The target was a thioredoxin family protein from Haloferax: MDVTEVLIRRNVIVDGDGAEFGLSDEFSAAVDAETEHLASNTETERADLVRARCGVEESSIVLDRCGDDTERLGRYLALYEQTADIPLEDRLGLFVGLEAVARDPAPDSGAPELFLPVHADQLAFYLSSVRKAVVYVWRDDCPPCETVRSDLDTLVTDPIASVGLFAVYGPGDPETLADQYDVRGGPTLLFVVDGKVDIRLQGAQYTDIVEKELSHLADTELA

The starting binder was a nanobody, numbered sequentially along its chain: EVQLVESGGGLVQPGGSLRLSCTTSTSILNFNIMGWYRQAPGKQRELVASILRRGVTNYADSMKGRFTISRDNARNTVFLEMNNLTTEDTAVYYCNALKRLFILLYLDYWGQGTQVTVSS

In silico complex, binder last:
Amino acid sequence: MDVTEVLIRRNVIVDGDGAEFGLSDEFSAAVDAETEHLASNTETERADLVRARCGVEESSIVLDRCGDDTERLGRYLALYEQTADIPLEDRLGLFVGLEAVARDPAPDSGAPELFLPVHADQLAFYLSSVRKAVVYVWRDDCPPCETVRSDLDTLVTDPIASVGLFAVYGPGDPETLADQYDVRGGPTLLFVVDGKVDIRLQGAQYTDIVEKELSHLADTELA
Amino acid sequence: EVQLVESGGGLVQPGGSLRLSCTTSTSILNFNIMGWYRQAPGKQRELVASILRRGVTNYADSMKGRFTISRDNARNTVFLEMNNLTTEDTAVYYCNALKRLFILLYLDYWGQGTQVTVSS
Repeated sequence: MDVTEVLIRRNVIVDGDGAEFGLSDEFSAAVDAETEHLASNTETERADLVRARCGVEESSIVLDRCGDDTERLGRYLALYEQTADIPLEDRLGLFVGLEAVARDPAPDSGAPELFLPVHADQLAFYLSSVRKAVVYVWRDDCPPCETVRSDLDTLVTDPIASVGLFAVYGPGDPETLADQYDVRGGPTLLFVVDGKVDIRLQGAQYTDIVEKELSHLADTELA
Repeated sequence: EVQLVESGGGLVQPGGSLRLSCTTSTSILNFNIMGWYRQAPGKQRELVASILRRGVTNYADSMKGRFTISRDNARNTVFLEMNNLTTEDTAVYYCNALKRLFILLYLDYWGQGTQVTVSS
């Protein structure tokens, strides 16, 4: 499934003429309506609304990934209305693409080439959407960060099957990083399995240590 | 529509050299990785070499020292210099470009291929 092409055909996103993708005006209005409706209810009532719209199985997955984030839930419900004919697994893939477009681009100047720049407040969603991930937290004016980025570009020259690769600009949201991931500075590498940090490397590390942990994660079999 | 056009293939004697070119219809800075793959008859397509936007190169083990990948951003072209060719290098060589779009989502673009034949 071509996620971008489906989202364009369904008038969820628009391809600007040489510009970045953005939400269509009609979809954005639908998101605002869904978000406002959800916000006028309690957390329990919001969960019930999602369940009523999508059914028990789908709502369980959606609530797990979105939490009580009313804007994210509103985007999902708006997407659901445009894609109800599409199988659940494919719609979840469309939603991951939508969430990447719905937010302004994250800082990318310190990101390794194959690492997706994301904001810290997106990590919980992305880490719930993949079973294996590497998170690289960086900052500007940071020679050790430059060393780690260069090492990652040398070590990661192809996508790693089933491993999400994320780069986060630490100063953009230091509170979320500290509170949710116990990250207080960069460079930091988190090796994540099923949403939990398995290995943590702080500061510039020897390249063979990073390579070992990347290989270990890539080779990890999950039930 | 993104288009990749290979050139520079042909017939060469063992020990000879060829330079393959891949020219794109858009800036090669739009892609995270560009590379060369090859496929011999009856075999699976295999990586020959790749180059990241920042210039980091990767080579299949059997090609190290004989092949060199490079890029010319101004000409939107990626090159493969192939030296000391043997009959085992006979294959169709394909240009590839990879663009990272979203989480776990990468867009692959492929050229039509250029034939390289090494015969004694």

Nothing was measured at the bench; all structures and outcomes described here are computed predictions.

In the first step, there was reason to expect that I103V made binding stronger. This CDR3 isoleucine had touched target V96, Y126, V130 and F166; valine kept all but V130. The shorter branched side chain may have fitted this hydrophobic surface more easily. The variant became the running best.

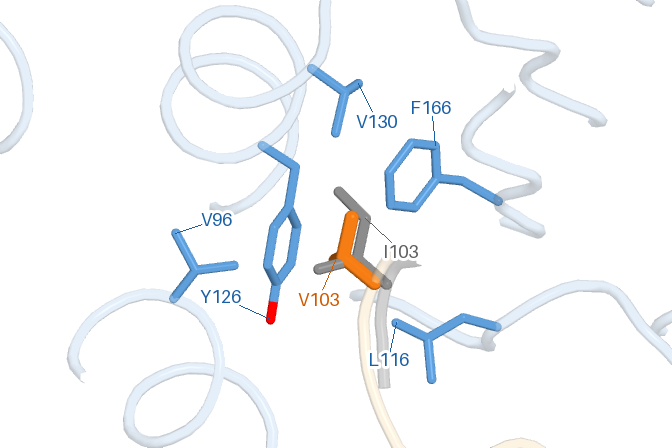
I103V, with the old side chain gray, the new one orange, and target V96, Y126, V130 and F166 blue. Only one of the repeated predictions is pictured each time, with dashes for its possible hydrogen bonds; the discussion ignores those that don't recur across predictions.

Edited by N32K+F102R+L104F, the binder was predicted to bind far less strongly, and the changes were dropped. Binder N32 had hydrogen-bonded to target E113, F102 had rested against target A100 and V101, and L104 against target V130 and V163. The variant could not be placed reliably. A charge on hydrophobic surface was a plausible cause, though no change was tested alone.

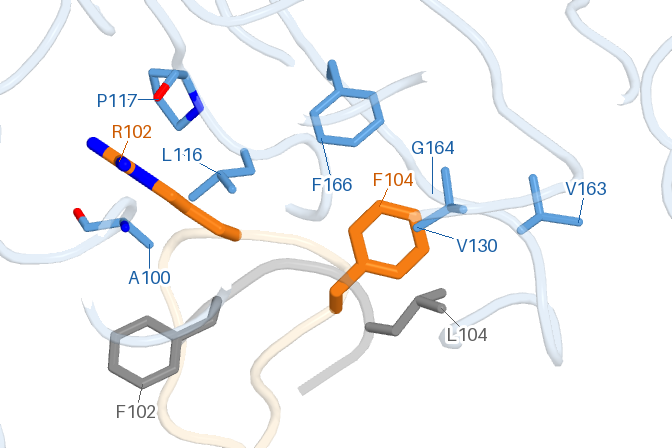
F102R and L104F laid onto the earlier pose, near target A100, L116, V130 and V163.

The predicted status of L52I+Y106S+L107K was improved affinity, and all three changes were carried forward. The pose shifted. Binder I52 stayed against target E113 and D153, while position 106 left target L114 and P159 and hydrogen-bonded through its backbone to target T4. Where leucine had grazed target T4, K107 formed a salt bridge with target D15. The gain could not be assigned to any one change.

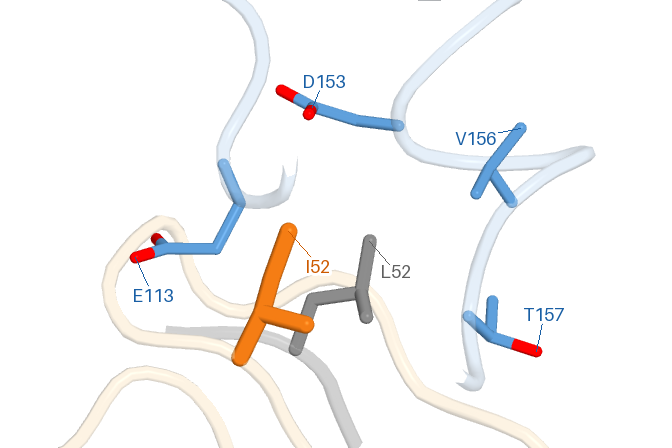
L52I beside target E113, D153 and T157.

There was reason to expect that N30V+K99N+L101N made binding much weaker, and the running best stood. Binder V30 retained target G18 but not A19. Position 99 lost its salt bridge to target D15 and its hydrogen bonds to the nearby backbone, and polar N101 gave up leucine's close fit against target A100, V101 and L116. Both polar and hydrophobic losses probably contributed.

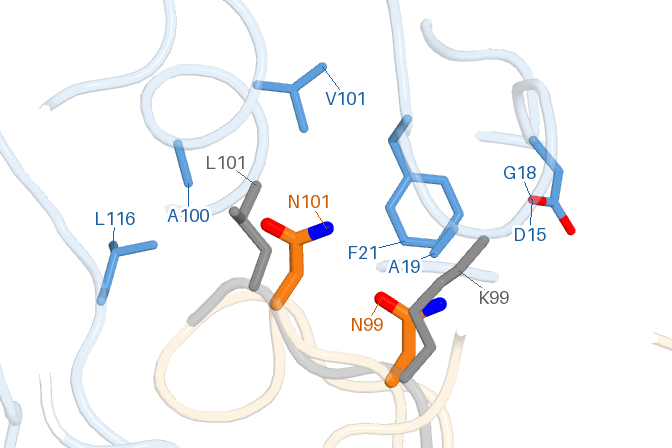
K99N and L101N among target D15, A19, F21, A100, V101 and L116.

With R100Y, the binder was expected to bind more strongly, and this became the running best. Arginine and tyrosine both lay against target L114 and P159, a nonpolar patch that probably suited a ring better than a charged chain. Elsewhere, binder N30 and K99 gained hydrogen bonds to the target backbone at G16 to G18, while others to target E113 and S109 were lost.

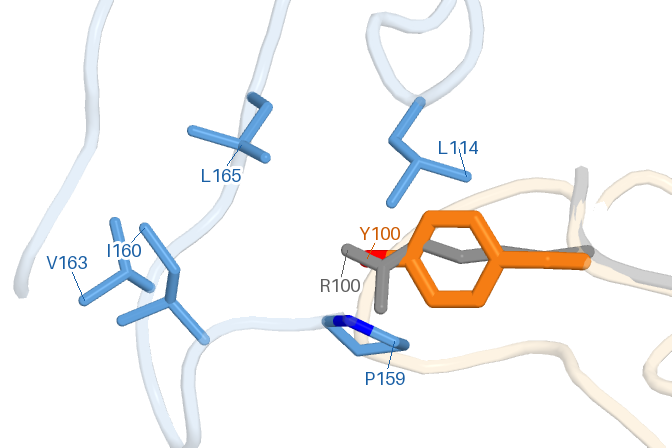
R100Y beside target L114 and P159.

For I33Y, modelled affinity diminished versus the running best, so isoleucine stayed. It had touched target L114, whereas tyrosine reached target T157 and D158 and hydrogen-bonded to the latter. The new bond apparently did not repay the added bulk or the lost hydrophobic contact.

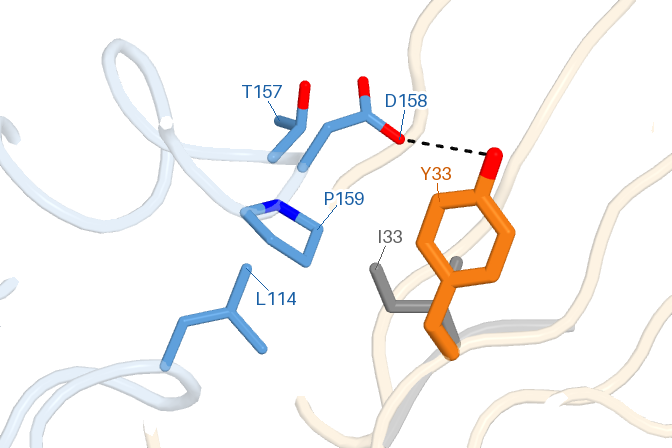
I33Y near target L114, T157 and D158.

The next step, R54K, was expected to make binding neither stronger nor weaker, and was not adopted. Like arginine, lysine formed a salt bridge with target D153 and a hydrogen bond to the backbone of target A111, while sitting near the like charge of target R149. Either basic side chain seemed adequate at this CDR2 position.

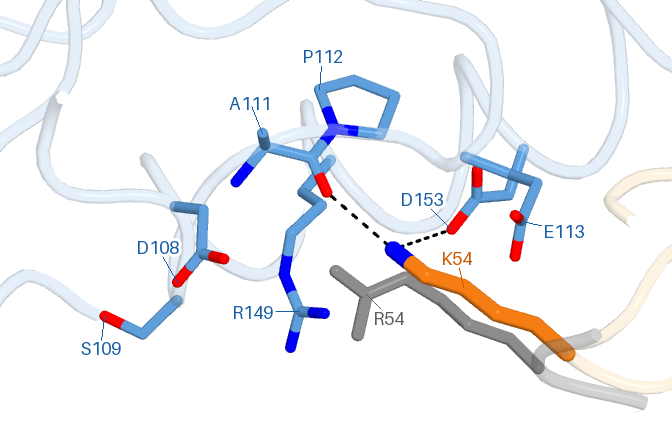
R54K among target A111, E113, R149 and D153.

Edited by R53H+V103F+K107V, the binder was predicted to bind less strongly, and the set was discarded. Binder H53 replaced a salt bridge to target E113 with a hydrogen bond, and both position 107 and binder K99 lost their bridges to target D15. The larger F103 reached only the same partners as valine. Lost charge pairing may have mattered, but crowding could not be excluded.

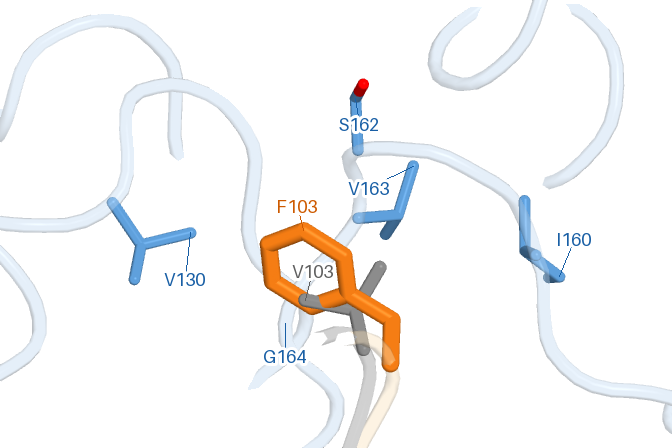
V103F against target V130, S162, V163 and G164.

Under N30S, predicted affinity was roughly retained, and the running best stood. Asparagine had hydrogen-bonded to the backbone of target D17 and leaned on target G18 and A19; serine scarcely reached them. These CDR1 contacts therefore appeared dispensable.

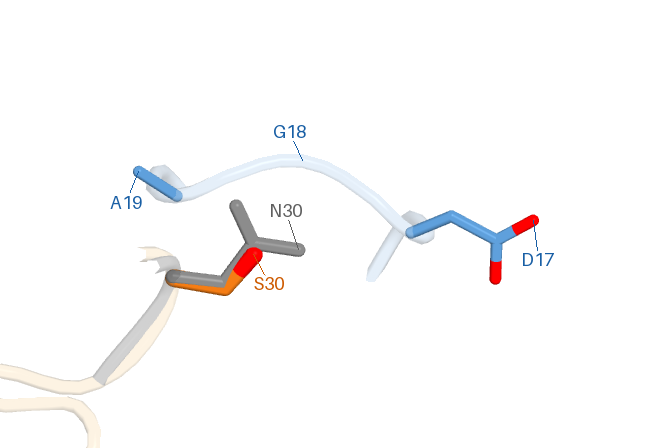
N30S beside target D17, G18 and A19.

There was reason to expect that L105Y made binding far weaker, and it was rejected. Leucine had nestled among target T4, F21, G97 and V101. Tyrosine kept G97 but otherwise met target V3 and V96, and binder L101 and F102 lost some of their own contacts. The large, polar-tipped ring seemed to unsettle the neighbouring stretch of CDR3.

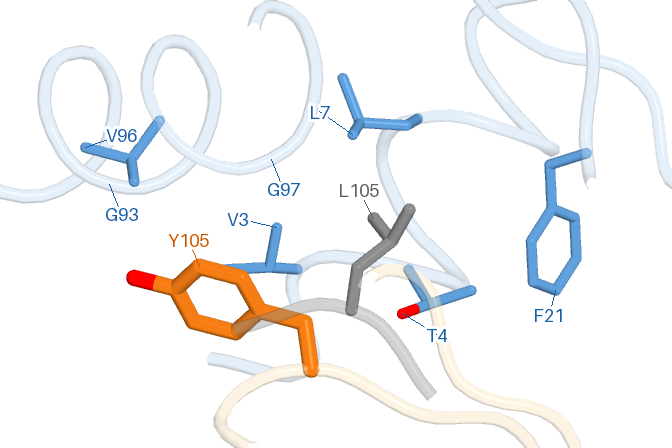
L105Y among target V3, T4, F21, V96 and G97.

With L105I, the binder was expected to bind about as strongly, and leucine remained. Isoleucine lost target T4 but preserved the contacts with target F21, G97 and V101. Together with the preceding step, this suggested a site suited to a medium aliphatic side chain, with either branching pattern.

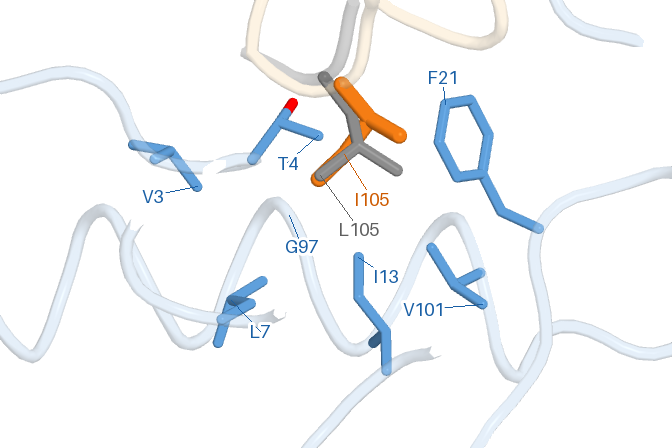
L105I among target T4, F21, G97 and V101.

The computed status of K107L was essentially unchanged affinity, so lysine was kept. Leucine gave up the salt bridge with target D15 but lay against target T4, D15 and F21. The bridge thus seemed replaceable, perhaps because nonpolar contact compensated and binder K99 already paired with that aspartate.

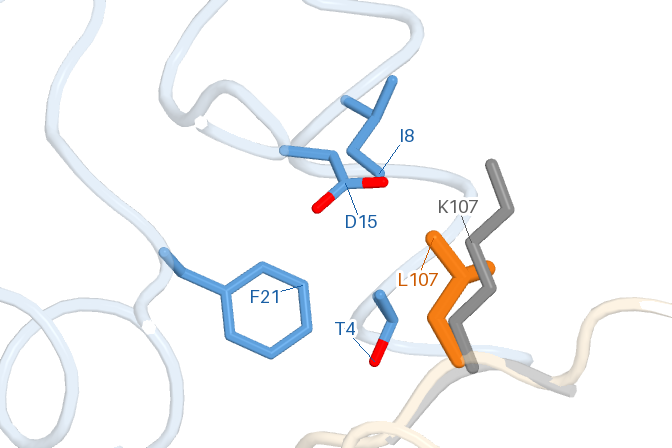
K107L near target T4, I8, D15 and F21.

There were grounds to expect weaker binding from I52L+R54F+F102Y, which was set aside. Binder L52 lost target T157, and F54 forfeited the salt bridge to target D153 and the hydrogen bond to target A111. With its added hydroxyl, Y102 no longer met target G97, Y126 or F166. Either of the latter two changes could plausibly have explained the decline.

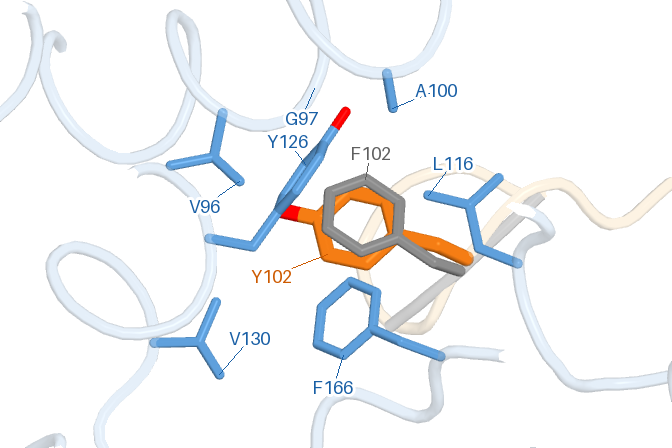
F102Y among target V96, A100, L116, Y126 and F166.

Carrying R53S+V103I+S106Y, the binder was predicted to bind less strongly, and the running best was unchanged. Binder S53 offered target E113 a hydrogen bond instead of a salt bridge. I103 kept target V163 but lost V130, S162 and G164, while Y106 preserved the backbone bond to target T4. The cost may have lain in lost charge or poorer fit.

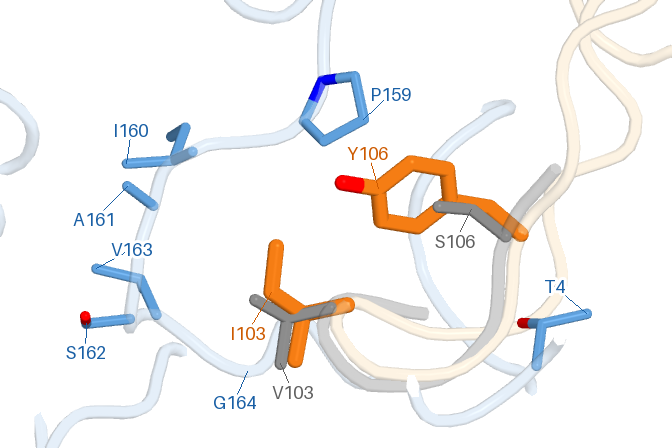
V103I and S106Y with target T4, S162, V163 and G164.

For Y100S, predicted affinity fell below that of the running best, so tyrosine stayed. Serine hardly reached target L114 and P159, which the ring had covered, and binder V103 lost contacts too. Since tyrosine also outperformed arginine, this patch seemed to reward a broad, uncharged surface.

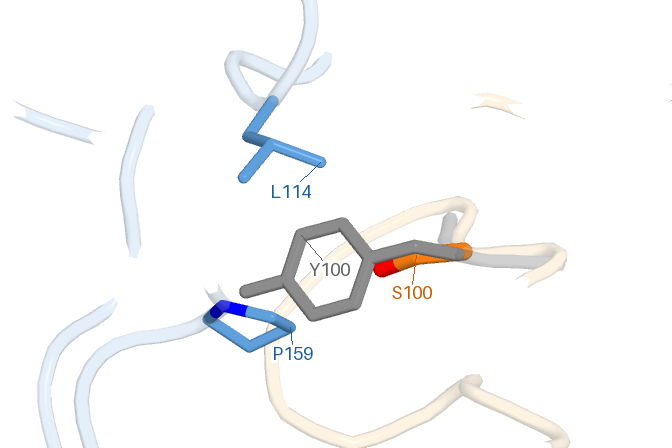
Y100S beside target L114 and P159.

There was reason to expect that N32P+R53L+S106F weakened binding, and it was not kept. Binder P32 and L53 still touched target E113, but without the former hydrogen bond and salt bridge. F106 maintained the backbone bond to target T4. Surrounding a carboxylate with nonpolar groups was a likely penalty, although the changes were not separated.

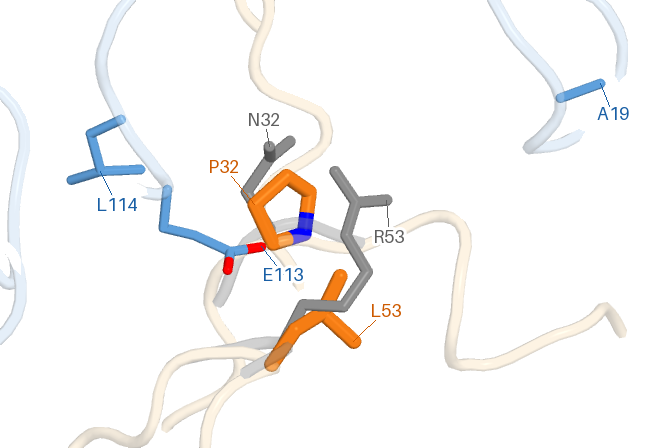
N32P and R53L near target A19, E113 and L114.

Edited by Y109D, the binder was expected to bind about as strongly, and the change was not adopted. A hydrogen bond to target D15 gave way to a like charge beside it, while binder K107 gained contact with target I8 and D15. The contacts did not clearly explain why the repulsion was tolerated.

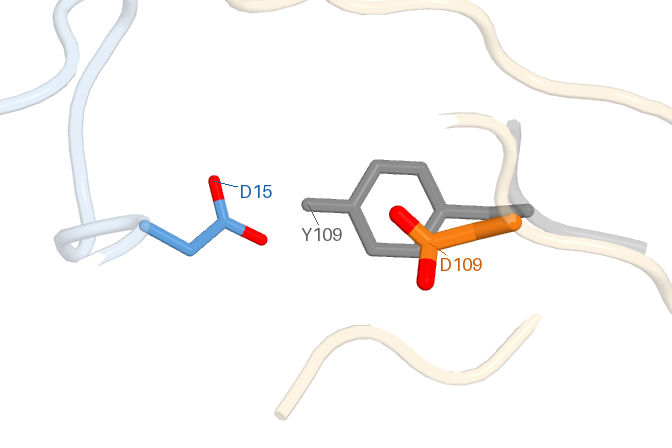
Y109D beside target D15.

The overall best design, predicted to bind far more strongly than the start, carried L52I+R100Y+I103V+Y106S+L107K: EVQLVESGGGLVQPGGSLRLSCTTSTSILNFNIMGWYRQAPGKQRELVASIIRRGVTNYADSMKGRFTISRDNARNTVFLEMNNLTTEDTAVYYCNALKYLFVLLSKDYWGQGTQVTVSS

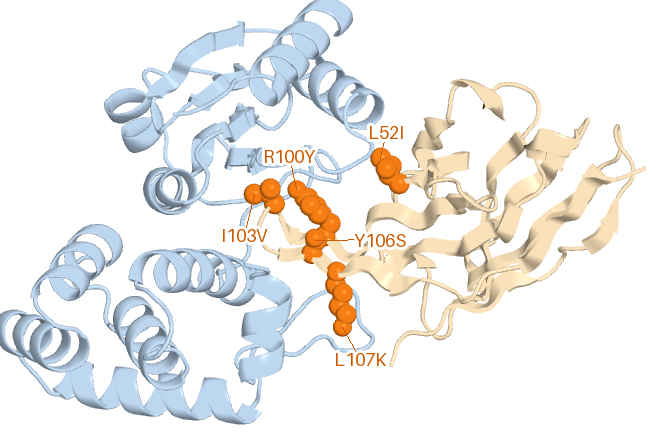
The final complex, with the target pale blue, the binder pale orange, and side chains that differ from the start as orange spheres.

The predictions favored a hydrophobic CDR3 core with closely matched side chains. This meant an aromatic ring at binder position 100 over target L114 and P159, and leucine or isoleucine at 105 against target F21, G97 and V101. Compact valine was preferred at 103, although it was tested alone only before the pose shifted. Combined changes also supported keeping binder L101 against target A100 and L116, and binder F102 against target Y126 and F166. In CDR1, isoleucine at 33 suited target L114.

Around that core, the predictions favored partners for the target's acidic residues: lysine at binder 99 for target D15, arginine or lysine at 54 for target D153, and asparagine at 32 with arginine at 53 for target E113. These preferences rested mostly on steps with several changes. Binder positions 30, 107 and 109 tolerated the single replacements tried. The choices to avoid were tyrosine at 33 or 105, a small side chain at 100 and, less certainly, polar groups at 101 or 102 and loss of positive charge at 53, 54 or 99.